# An antibody Fv against a bacterial carrier domain, edit by edit

The target was a bacterial carrier domain-containing protein, or possibly one domain of it. Its binding site was largely helical, mixing hydrophobic and charged side chains, with contributions from loops.

Target sequence: MDMKDQNILDVVSASVRTTLGLRDNEPVRPDQLLFYDFAFTSMDMLDLMFRMEEHFKIMIPEETLYGLAKGDLAENEFANEGVLTTTGRERLMSLLHDSPREIFPERIHVKTFPRYCTVGAMVRLVEHQITIKEQVRCSS

Starting Fv sequences: VH: QVQLQESGAGLVKPSETLSLTCGVAGGSISSGTWSWIRQPPGKGLEWIGEIFLLGITNYNPSLKSRVTISVDTSKSQFSLKLSSVTAADTAVYYCARSGDWWFGAFYFQYWGQGTLVTVSS VL: DIQMTQSPSILSASVGDRVTITCRASQSIRNYLAWYQQKPGKAPTLVIYDATYLYSGVPSRFSGTESGTEFTLTISSLQPDDFATYYCQQYYDPPITFGQGTKLEIK

In silico complex, binder last:
């Protein structure tokens, strides 16, 4: 893990502890699921996202996870009537590669993607948004 | 802080299309999930459908062949069209906002005041 | 589709009573359940989210519980302002569905 990823992990982990009111030394591992292992409420997720955006001075647009999973697929190649195709399901699972395979149901509705995120998935998302921000700054 | 207001014709003839617009103030229409919910007089609430991520729609299976929900970001509005209406479609129609797709917070914090649409010859 | 069944359909009670309204889901929905209050002629207003959390500005006499697929809304000491119809709503999986409602009448 490079130094940038470890620094992001430290901040995200501290943000998780603060959001949940955990002690400063409570272990937070990248493979832990936000909703299933930490029992995040919807308000906990909102608080975490706000903390990460404020610390890193980034925006994490709502569509980011959806767009990363879909990639260059056409909409009908990714999902039909909101339910992932076989290819779409494999794309989501590849994007969220540190989530246990058994957490993903056979039928995945696009509305439910955030359920499958780990701490590590949040770290990668933050890194992605930082990289975009740095590229925009450098080209302006 | 988000404020929602329904507008549209209160009377629609059978077989025609019910068309409503919801104006959004005090927040960005670019995030969140934007929904239509209806309530026949004296009856319970029925979810019609939603639009999120500026284009992804989910419709109640019982209605989906007749429903279109769309968003117009330049006007800060989203809309409902329900085709081929009958007297069974007479209801108070609400627009509502739930949380960002990110958060799974699909409970409705903000509601419009509701508008009665009557389907009558 | 996930069906939400409320009981009772009508509840008569006096000011000061402790009242409980029940909502049962047809399958596991984890904590993805909300409660709404609706007064005549008005839009519903959110009372409880994520099964047990009180929405901002809602009086502390309201509380929610979760046990398996059974959810409750409790008002610990009924006030005149609490006369209304109450709805539960699941948001675990589309389509979004509501319970049929419970009308709370002051006796």
């Amino acid at each position: 893990m490079d130094m940038k990823d470890q620094n992001i992990l430290d901040v995200v982990s501290a943000s998780v502890r603060t959001t949940l009111g955990l002690r400063d030394n409570e272990p937070v591992r990248p493979d832990q699921l936000l909703f299933y292992d930490f029992a995040f409420t919807s308000m906990d997720m909102l608080d975490l996202m706000f903390r990460m955006e404020e610390h890193f001075k980034i925006m994490i647009p709502e569509e980011t996870l959806y767009g990363l999973a879909k990639g260059d697929l056409a909409e009908n190649e990714f999902a039909n009537e909101g339910v992932l195709t076989t290819t779409g399901r494999e794309r989501l699972m590849s994007l969220l590669h540190d989530s246990p395979r058994e957490i993903f149901p056979e039928r995945i509705h696009v509305k439910t993607f955030p359920r499958y995120c780990t701490v590590g998935a949040m770290v990668r998302l933050v890194e992605h948004q930082i990289t975009i921000k740095e590229q925009v700054r450098c080209s302006s | 802080q988000v404020q929602l207001q329904e507008s549209g014709a209160g009377l629609v003839k059978p077989s025609e299309t019910l068309s409503l617009t919801c104006g959004v103030a005090g927040g960005s229409i670019s995030s969140g999930t934007w929904s239509w919910i209806r309530q026949p007089p004296g009856k319970g609430l029925e979810w019609i459908g939603e639009i999120f991520l500026l284009g992804i729609t989910n419709y109640n299976p019982s209605l989906k062949s007749r429903v279109t929900i769309s968003v117009d970001t330049s006007k800060s509005q989203f809309s409902l069209k329900l085709s081929s209406v009958t007297a069974a479609d007479t209801a108070v129609y609400y627009c509502a906002r739930s949380g960002d797709w990110w958060f799974g917070a699909f409970y409705f914090q903000y509601w419009g005041q509701g508008t009665l649409v009557t389907v009558s010859s | 589709d996930i069906q939400m069944t409320q009981s009772p359909s009508i509840l008569s009670a006096s000011v000061g009573d402790r009242v409980t309204i029940t909502c049962r889901a047809s399958q596991s929905i984890r904590n993805y359940l909300a409660w709404y209050q609706q007064k005549p002629g008005k839009a519903p207003t959110l009372v409880i989210y994520d099964a047990t959390y009180l929405y901002s500005g809602v009086p502390s006499r309201f509380s929610g519980t979760e046990s398996g697929t059974e959810f409750t809304l409790t008002i610990s000491s009924l006030q005149p302002d609490d006369f209304a119809t109450y709805y539960c709503q699941q948001y675990y999986d589309p389509p979004i569905t509501f319970g049929q409602g419970t009308k709370l009448e002051i006796k």

Binder residues carry HC (heavy chain) or LC (light chain), and all others belong to the target. Numbering is sequential along each chain. Every structure and effect on binding described here was computed by a prediction model, not measured in a laboratory. Each variant was ranked against the reference, the best design so far.

## Trial 1: LC Y32E

LC Y32E left predicted affinity about as it was. In CDR-L1, the tyrosine had rested against Arg115, whereas glutamate only grazed Phe35. LC Asp93 switched its salt bridge from Arg107 to Arg115, perhaps compensating.

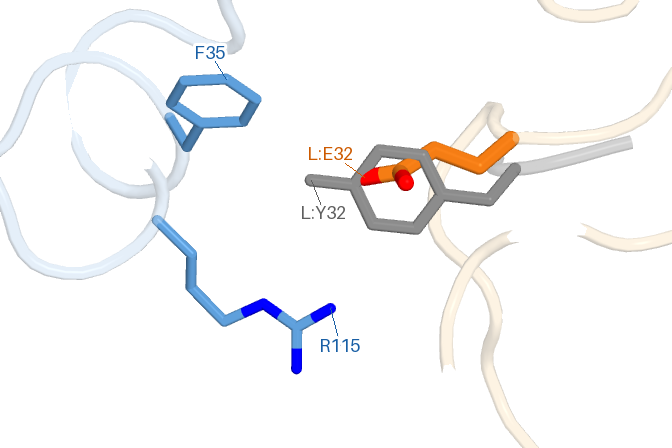
LC Y32E near Phe35 and Arg115, with the old side chain gray, the new one orange and target residues blue. Only one of the repeated predictions is pictured each time, with dashes for its possible hydrogen bonds; only those that persist from model to model count as bonds in the text.

## Trial 2: HC I56F and LC D50L

After HC I56F and LC D50L, the modelled interface was far less stable. HC Phe56 kept the Tyr66 contact and added Val110. LC Asp50 had touched Thr41 and hydrogen-bonded to the backbone and side chain of Ser42, bonds that leucine's side chain cannot make. That loss was the likelier cause, though neither edit was isolated.

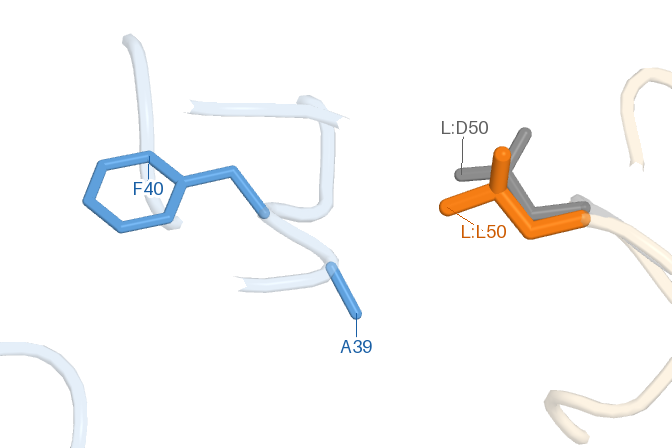
LC D50L near Ala39 and Phe40, with the old binder laid onto the new pose.

## Trial 3: LC Y32H and LC D50Y

The LC Y32H, LC D50Y variant showed greatly reduced predicted binding. The histidine met Phe35 instead of Arg115. LC Tyr50 retained Thr41 and the Ser42 backbone bond, but both it and HC Tyr107 lacked the earlier bonds to that serine's hydroxyl. Together with trial 2, this suggested that a small polar group suited LC position 50.

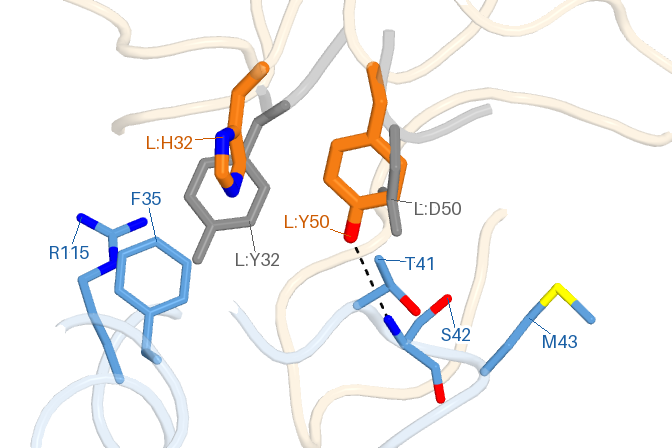
LC D50Y and LC Y32H with Phe35, Thr41, Ser42 and Arg115.

## Trial 4: LC R30P

Given LC R30P, the variant was expected to roughly equal the reference. Proline gave up arginine's hydrogen bond to the Phe35 backbone and its contact with Tyr36, which therefore seemed dispensable. LC Asp50 also lost Thr41 and its Ser42 backbone bond.

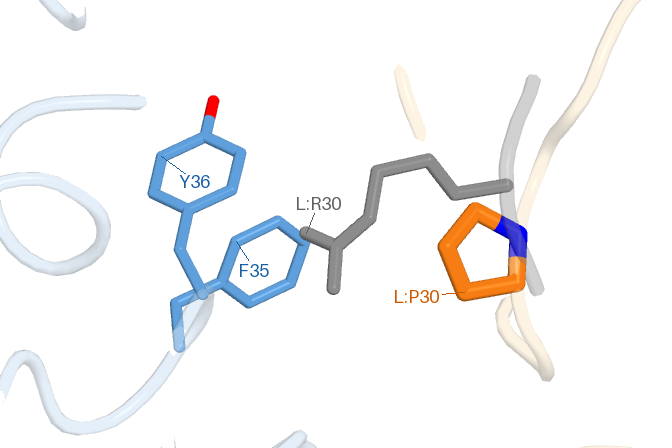
LC R30P beside Phe35 and Tyr36.

## Trial 5: HC F52L

For this binder, HC F52L was predicted to be about neutral. The CDR-H2 phenylalanine had covered Val110 and Lys111. The smaller leucine kept only Lys111, which apparently sufficed.

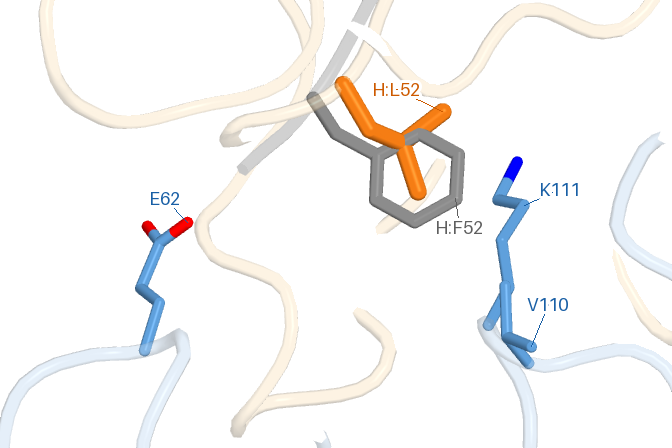
HC F52L with Glu62, Val110 and Lys111.

## Trial 6: HC I56L

HC I56L left computed affinity essentially unchanged. Isoleucine and leucine are hydrophobic isomers, and both lay against Tyr66.

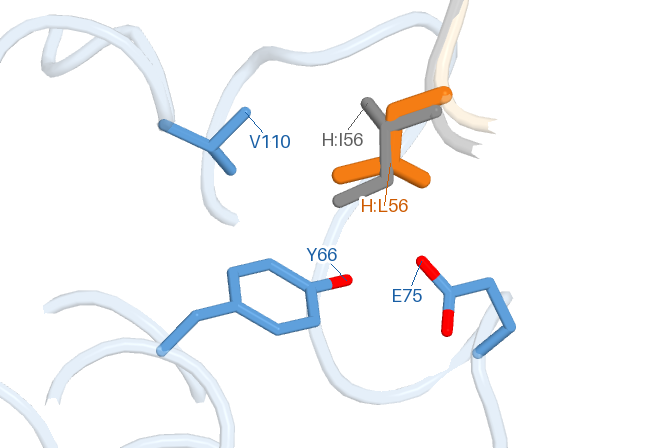
HC I56L with Tyr66, Glu75 and Val110.

## Trial 7: HC S31M and HC E50S

After HC S31M and HC E50S, the predicted interface was less stable. HC position 31 merely brushed Glu62 either way. HC Glu50 had formed a salt bridge with Lys111, while the short, neutral serine made no steady contact. The lost charge pair probably mattered most, despite a new hydrogen bond from HC Thr33 to Lys111.

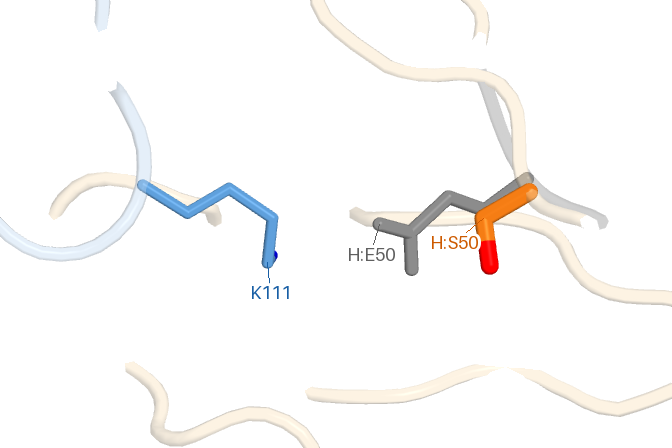
HC E50S beside Lys111.

## Trial 8: HC D100P

The HC D100P variant showed improved predicted binding and replaced the starting design as the reference. In CDR-H3, aspartate had held a negative charge close to Glu62, whereas proline packed against that glutamate. Relief of repulsion was the likely benefit, and proline may also have stiffened the loop. Elsewhere, LC Arg30, LC Tyr32 and LC Tyr92 gained contact with Phe35.

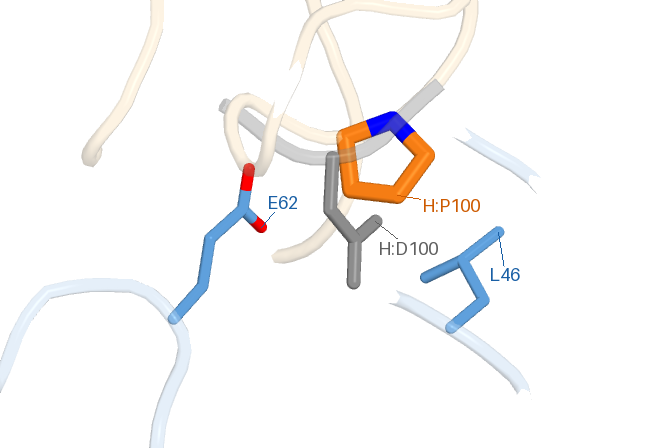
HC D100P with Leu46 and Glu62.

## Trial 9: HC I56L

Given HC I56L, the variant was expected to bind much like the new reference. Leucine again took over isoleucine's contact with Tyr66.

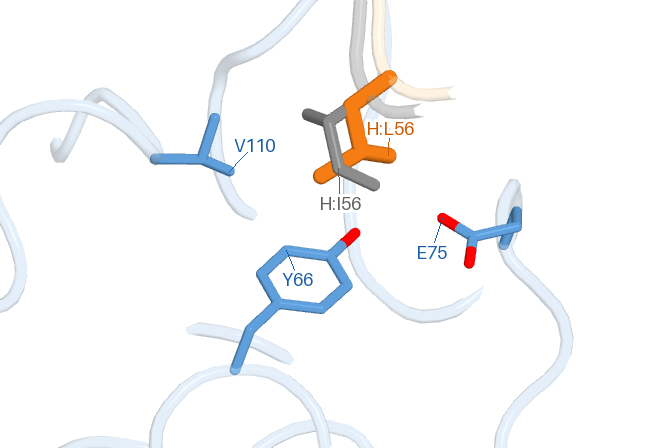
HC I56L near Tyr66, Glu75 and Val110.

## Trial 10: HC W102M and HC F103T

Together, HC W102M and HC F103T helped predicted binding, and both joined the reference. The tryptophan had spanned a broad, mostly hydrophobic patch, of which methionine kept Met49, Leu65 and Pro114. Threonine exchanged phenylalanine's Met45 contact for Ser42 and Leu46.

HC Trp101 gained a hydrogen bond to the Lys111 backbone, and HC Tyr107 regained one to Ser42. Smaller side chains may have let CDR-H3 settle better, but neither edit could be credited alone.

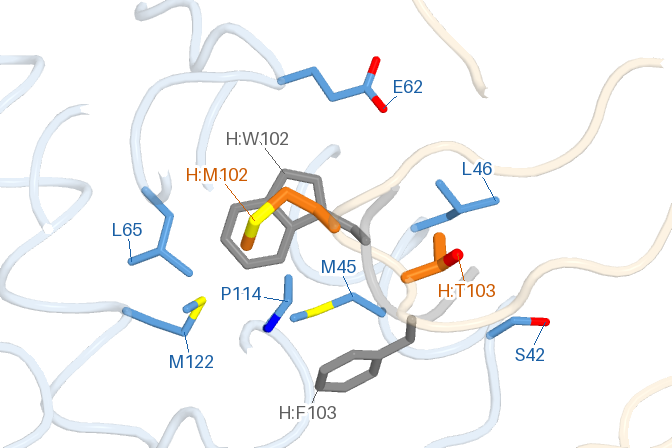
HC W102M and HC F103T with Ser42, Met45, Leu46, Leu65 and Pro114.

## Trial 11: HC T103I and HC F106I

HC T103I with HC F106I left predicted affinity about where it stood. HC Ile103 kept Ser42 and Leu46 and added Met45, while HC Ile106 replaced the ring against Lys111. Neither the hydroxyl nor the ring appeared essential.

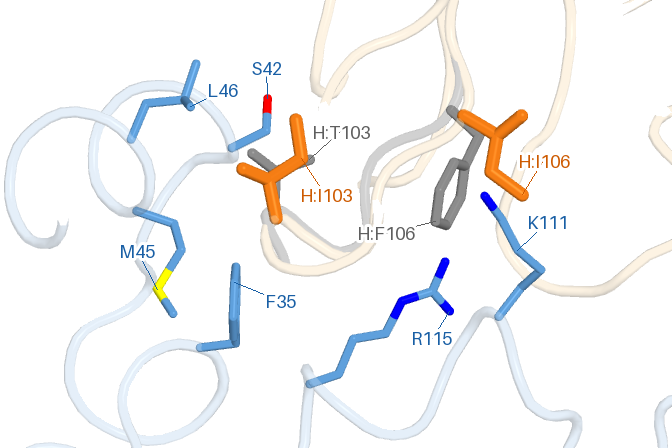
HC T103I and HC F106I with Ser42, Met45, Leu46 and Lys111.

## Trial 12: LC I96D

After LC I96D, the modelled interface was about as stable as before. The CDR-L3 isoleucine had made no lasting contact, and aspartate formed a salt bridge with Lys111. That lysine already paired with HC Glu50, so another acid may only have repaid the cost of shedding its water.

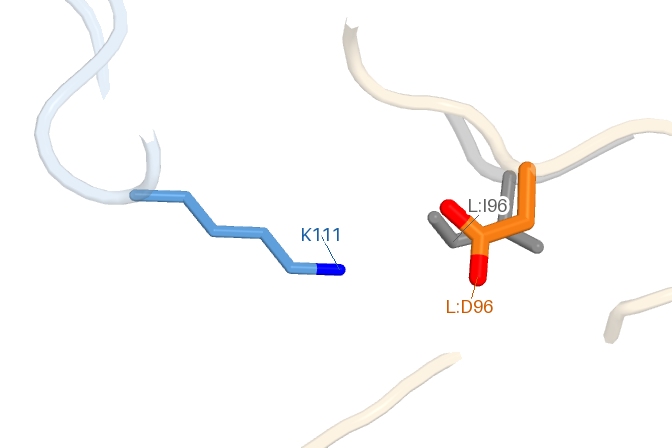
LC I96D beside Lys111.

## Trial 13: HC F52S and LC Y32F

The HC F52S, LC Y32F variant showed reduced predicted binding. Serine left Val110 and Lys111 to hydrogen-bond with Glu63, and neighbouring HC Leu53 lost Glu62, Glu63 and Tyr66. LC Phe32 touched Phe35 instead of Arg115. Since that position had tolerated glutamate, disrupted CDR-H2 packing seemed the likelier cause.

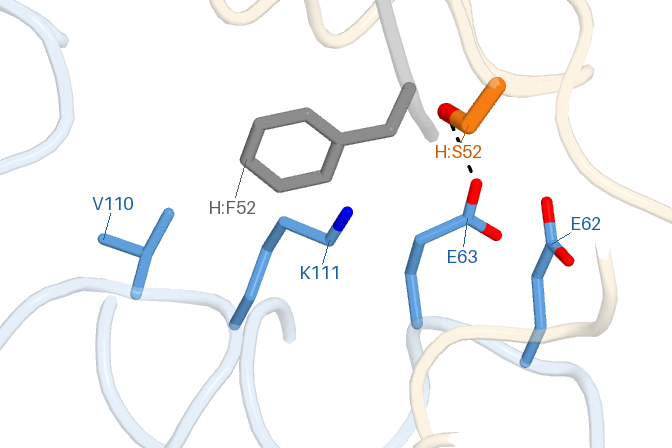
HC F52S with Glu62, Glu63, Val110 and Lys111.

## Trial 14: HC A105Q and LC I96Q

Given HC A105Q and LC I96Q, the variant was expected to roughly match the reference. HC Gln105 leaned on Ser42, which alanine had scarcely reached, and LC Gln96 just grazed Lys111. Any benefit may have been offset as LC Tyr49 lost Met43 and LC Asp50 lost its bond to the Ser42 hydroxyl.

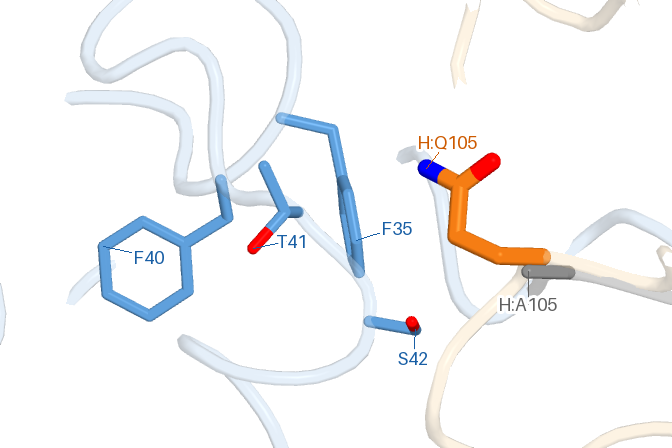
HC A105Q with Phe35, Phe40, Thr41 and Ser42.

## Trial 15: HC I56L

HC I56L was about neutral for predicted binding in this background too. The Tyr66 contact persisted, apparently indifferent to where the side chain branched.

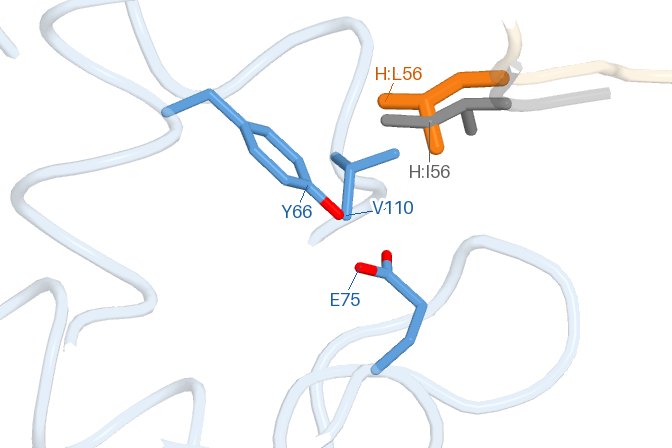
HC I56L beside Tyr66, Glu75 and Val110.

## Trial 16: HC N58S and LC Y32R

HC N58S with LC Y32R made little difference to computed affinity. The shorter serine lost asparagine's hydrogen bond to His109. LC Arg32 traded the Arg115 contact for Phe35 and a bond to the Phe40 backbone. These changes may have cancelled, or each mattered little.

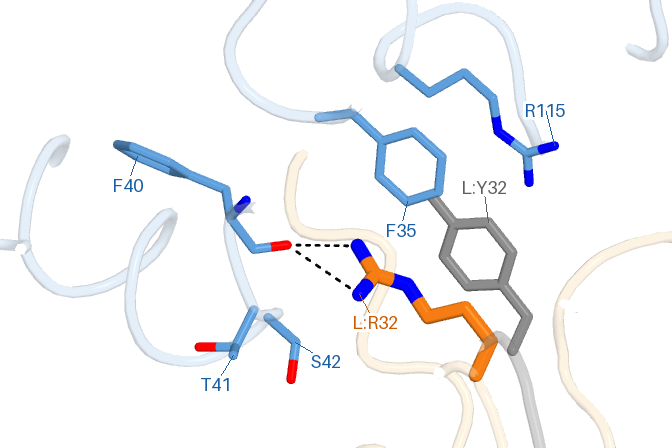
LC Y32R with Phe35, Phe40 and Arg115.

## Trial 17: HC G104L

After HC G104L, the predicted interface was more stable, and the variant became the reference. Glycine had made no steady contact, whereas leucine reached Phe35, Thr112, Pro114 and Arg115. It probably filled unused space with nonpolar surface, outweighing the loss of LC Tyr91's backbone bond to Arg115 and LC Asp93's salt bridge with Arg107.

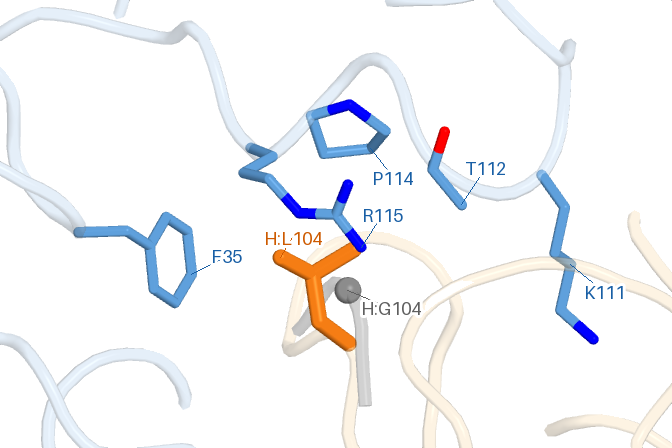
HC G104L with Phe35, Thr112, Pro114 and Arg115.

## The highest-ranked design

The best variant carried HC D100P, HC W102M, HC F103T and HC G104L, all in CDR-H3. It was predicted to bind far better than the start, with a confidently modelled interface.

Final Fv sequences: VH: QVQLQESGAGLVKPSETLSLTCGVAGGSISSGTWSWIRQPPGKGLEWIGEIFLLGITNYNPSLKSRVTISVDTSKSQFSLKLSSVTAADTAVYYCARSGPWMTLAFYFQYWGQGTLVTVSS VL: DIQMTQSPSILSASVGDRVTITCRASQSIRNYLAWYQQKPGKAPTLVIYDATYLYSGVPSRFSGTESGTEFTLTISSLQPDDFATYYCQQYYDPPITFGQGTKLEIK

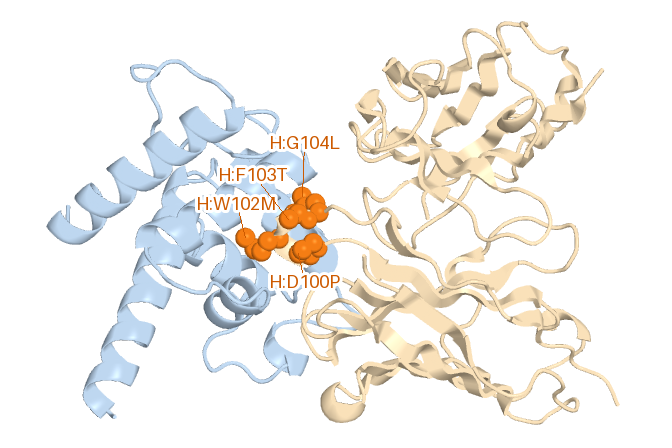
The final complex, with the target pale blue, the binder pale orange and side chains that differ from the start as orange spheres.

## What this target wants from a binder

The predictions favored an uncharged, largely hydrophobic CDR-H3. HC Trp101, never edited, appeared to anchor it against Leu65, Tyr66, Lys111, Phe113 and Pro114. Around it, they favored proline at HC 100 beside Glu62, methionine at HC 102 paired with threonine or isoleucine at HC 103, and leucine at HC 104 reaching Phe35 and Pro114.

Elsewhere, mostly on the evidence of paired edits, they favored an acid at HC 50 for Lys111, a hydrophobic side chain at HC 52, and aspartate at LC 50 for Ser42. LC positions 30, 32 and 96 were more permissive, and HC 56 accepted leucine or isoleucine.

The predictions argued against a negative charge beside Glu62, large aromatics at both HC 102 and HC 103, serine at HC 50 or HC 52, and leucine or tyrosine at LC 50.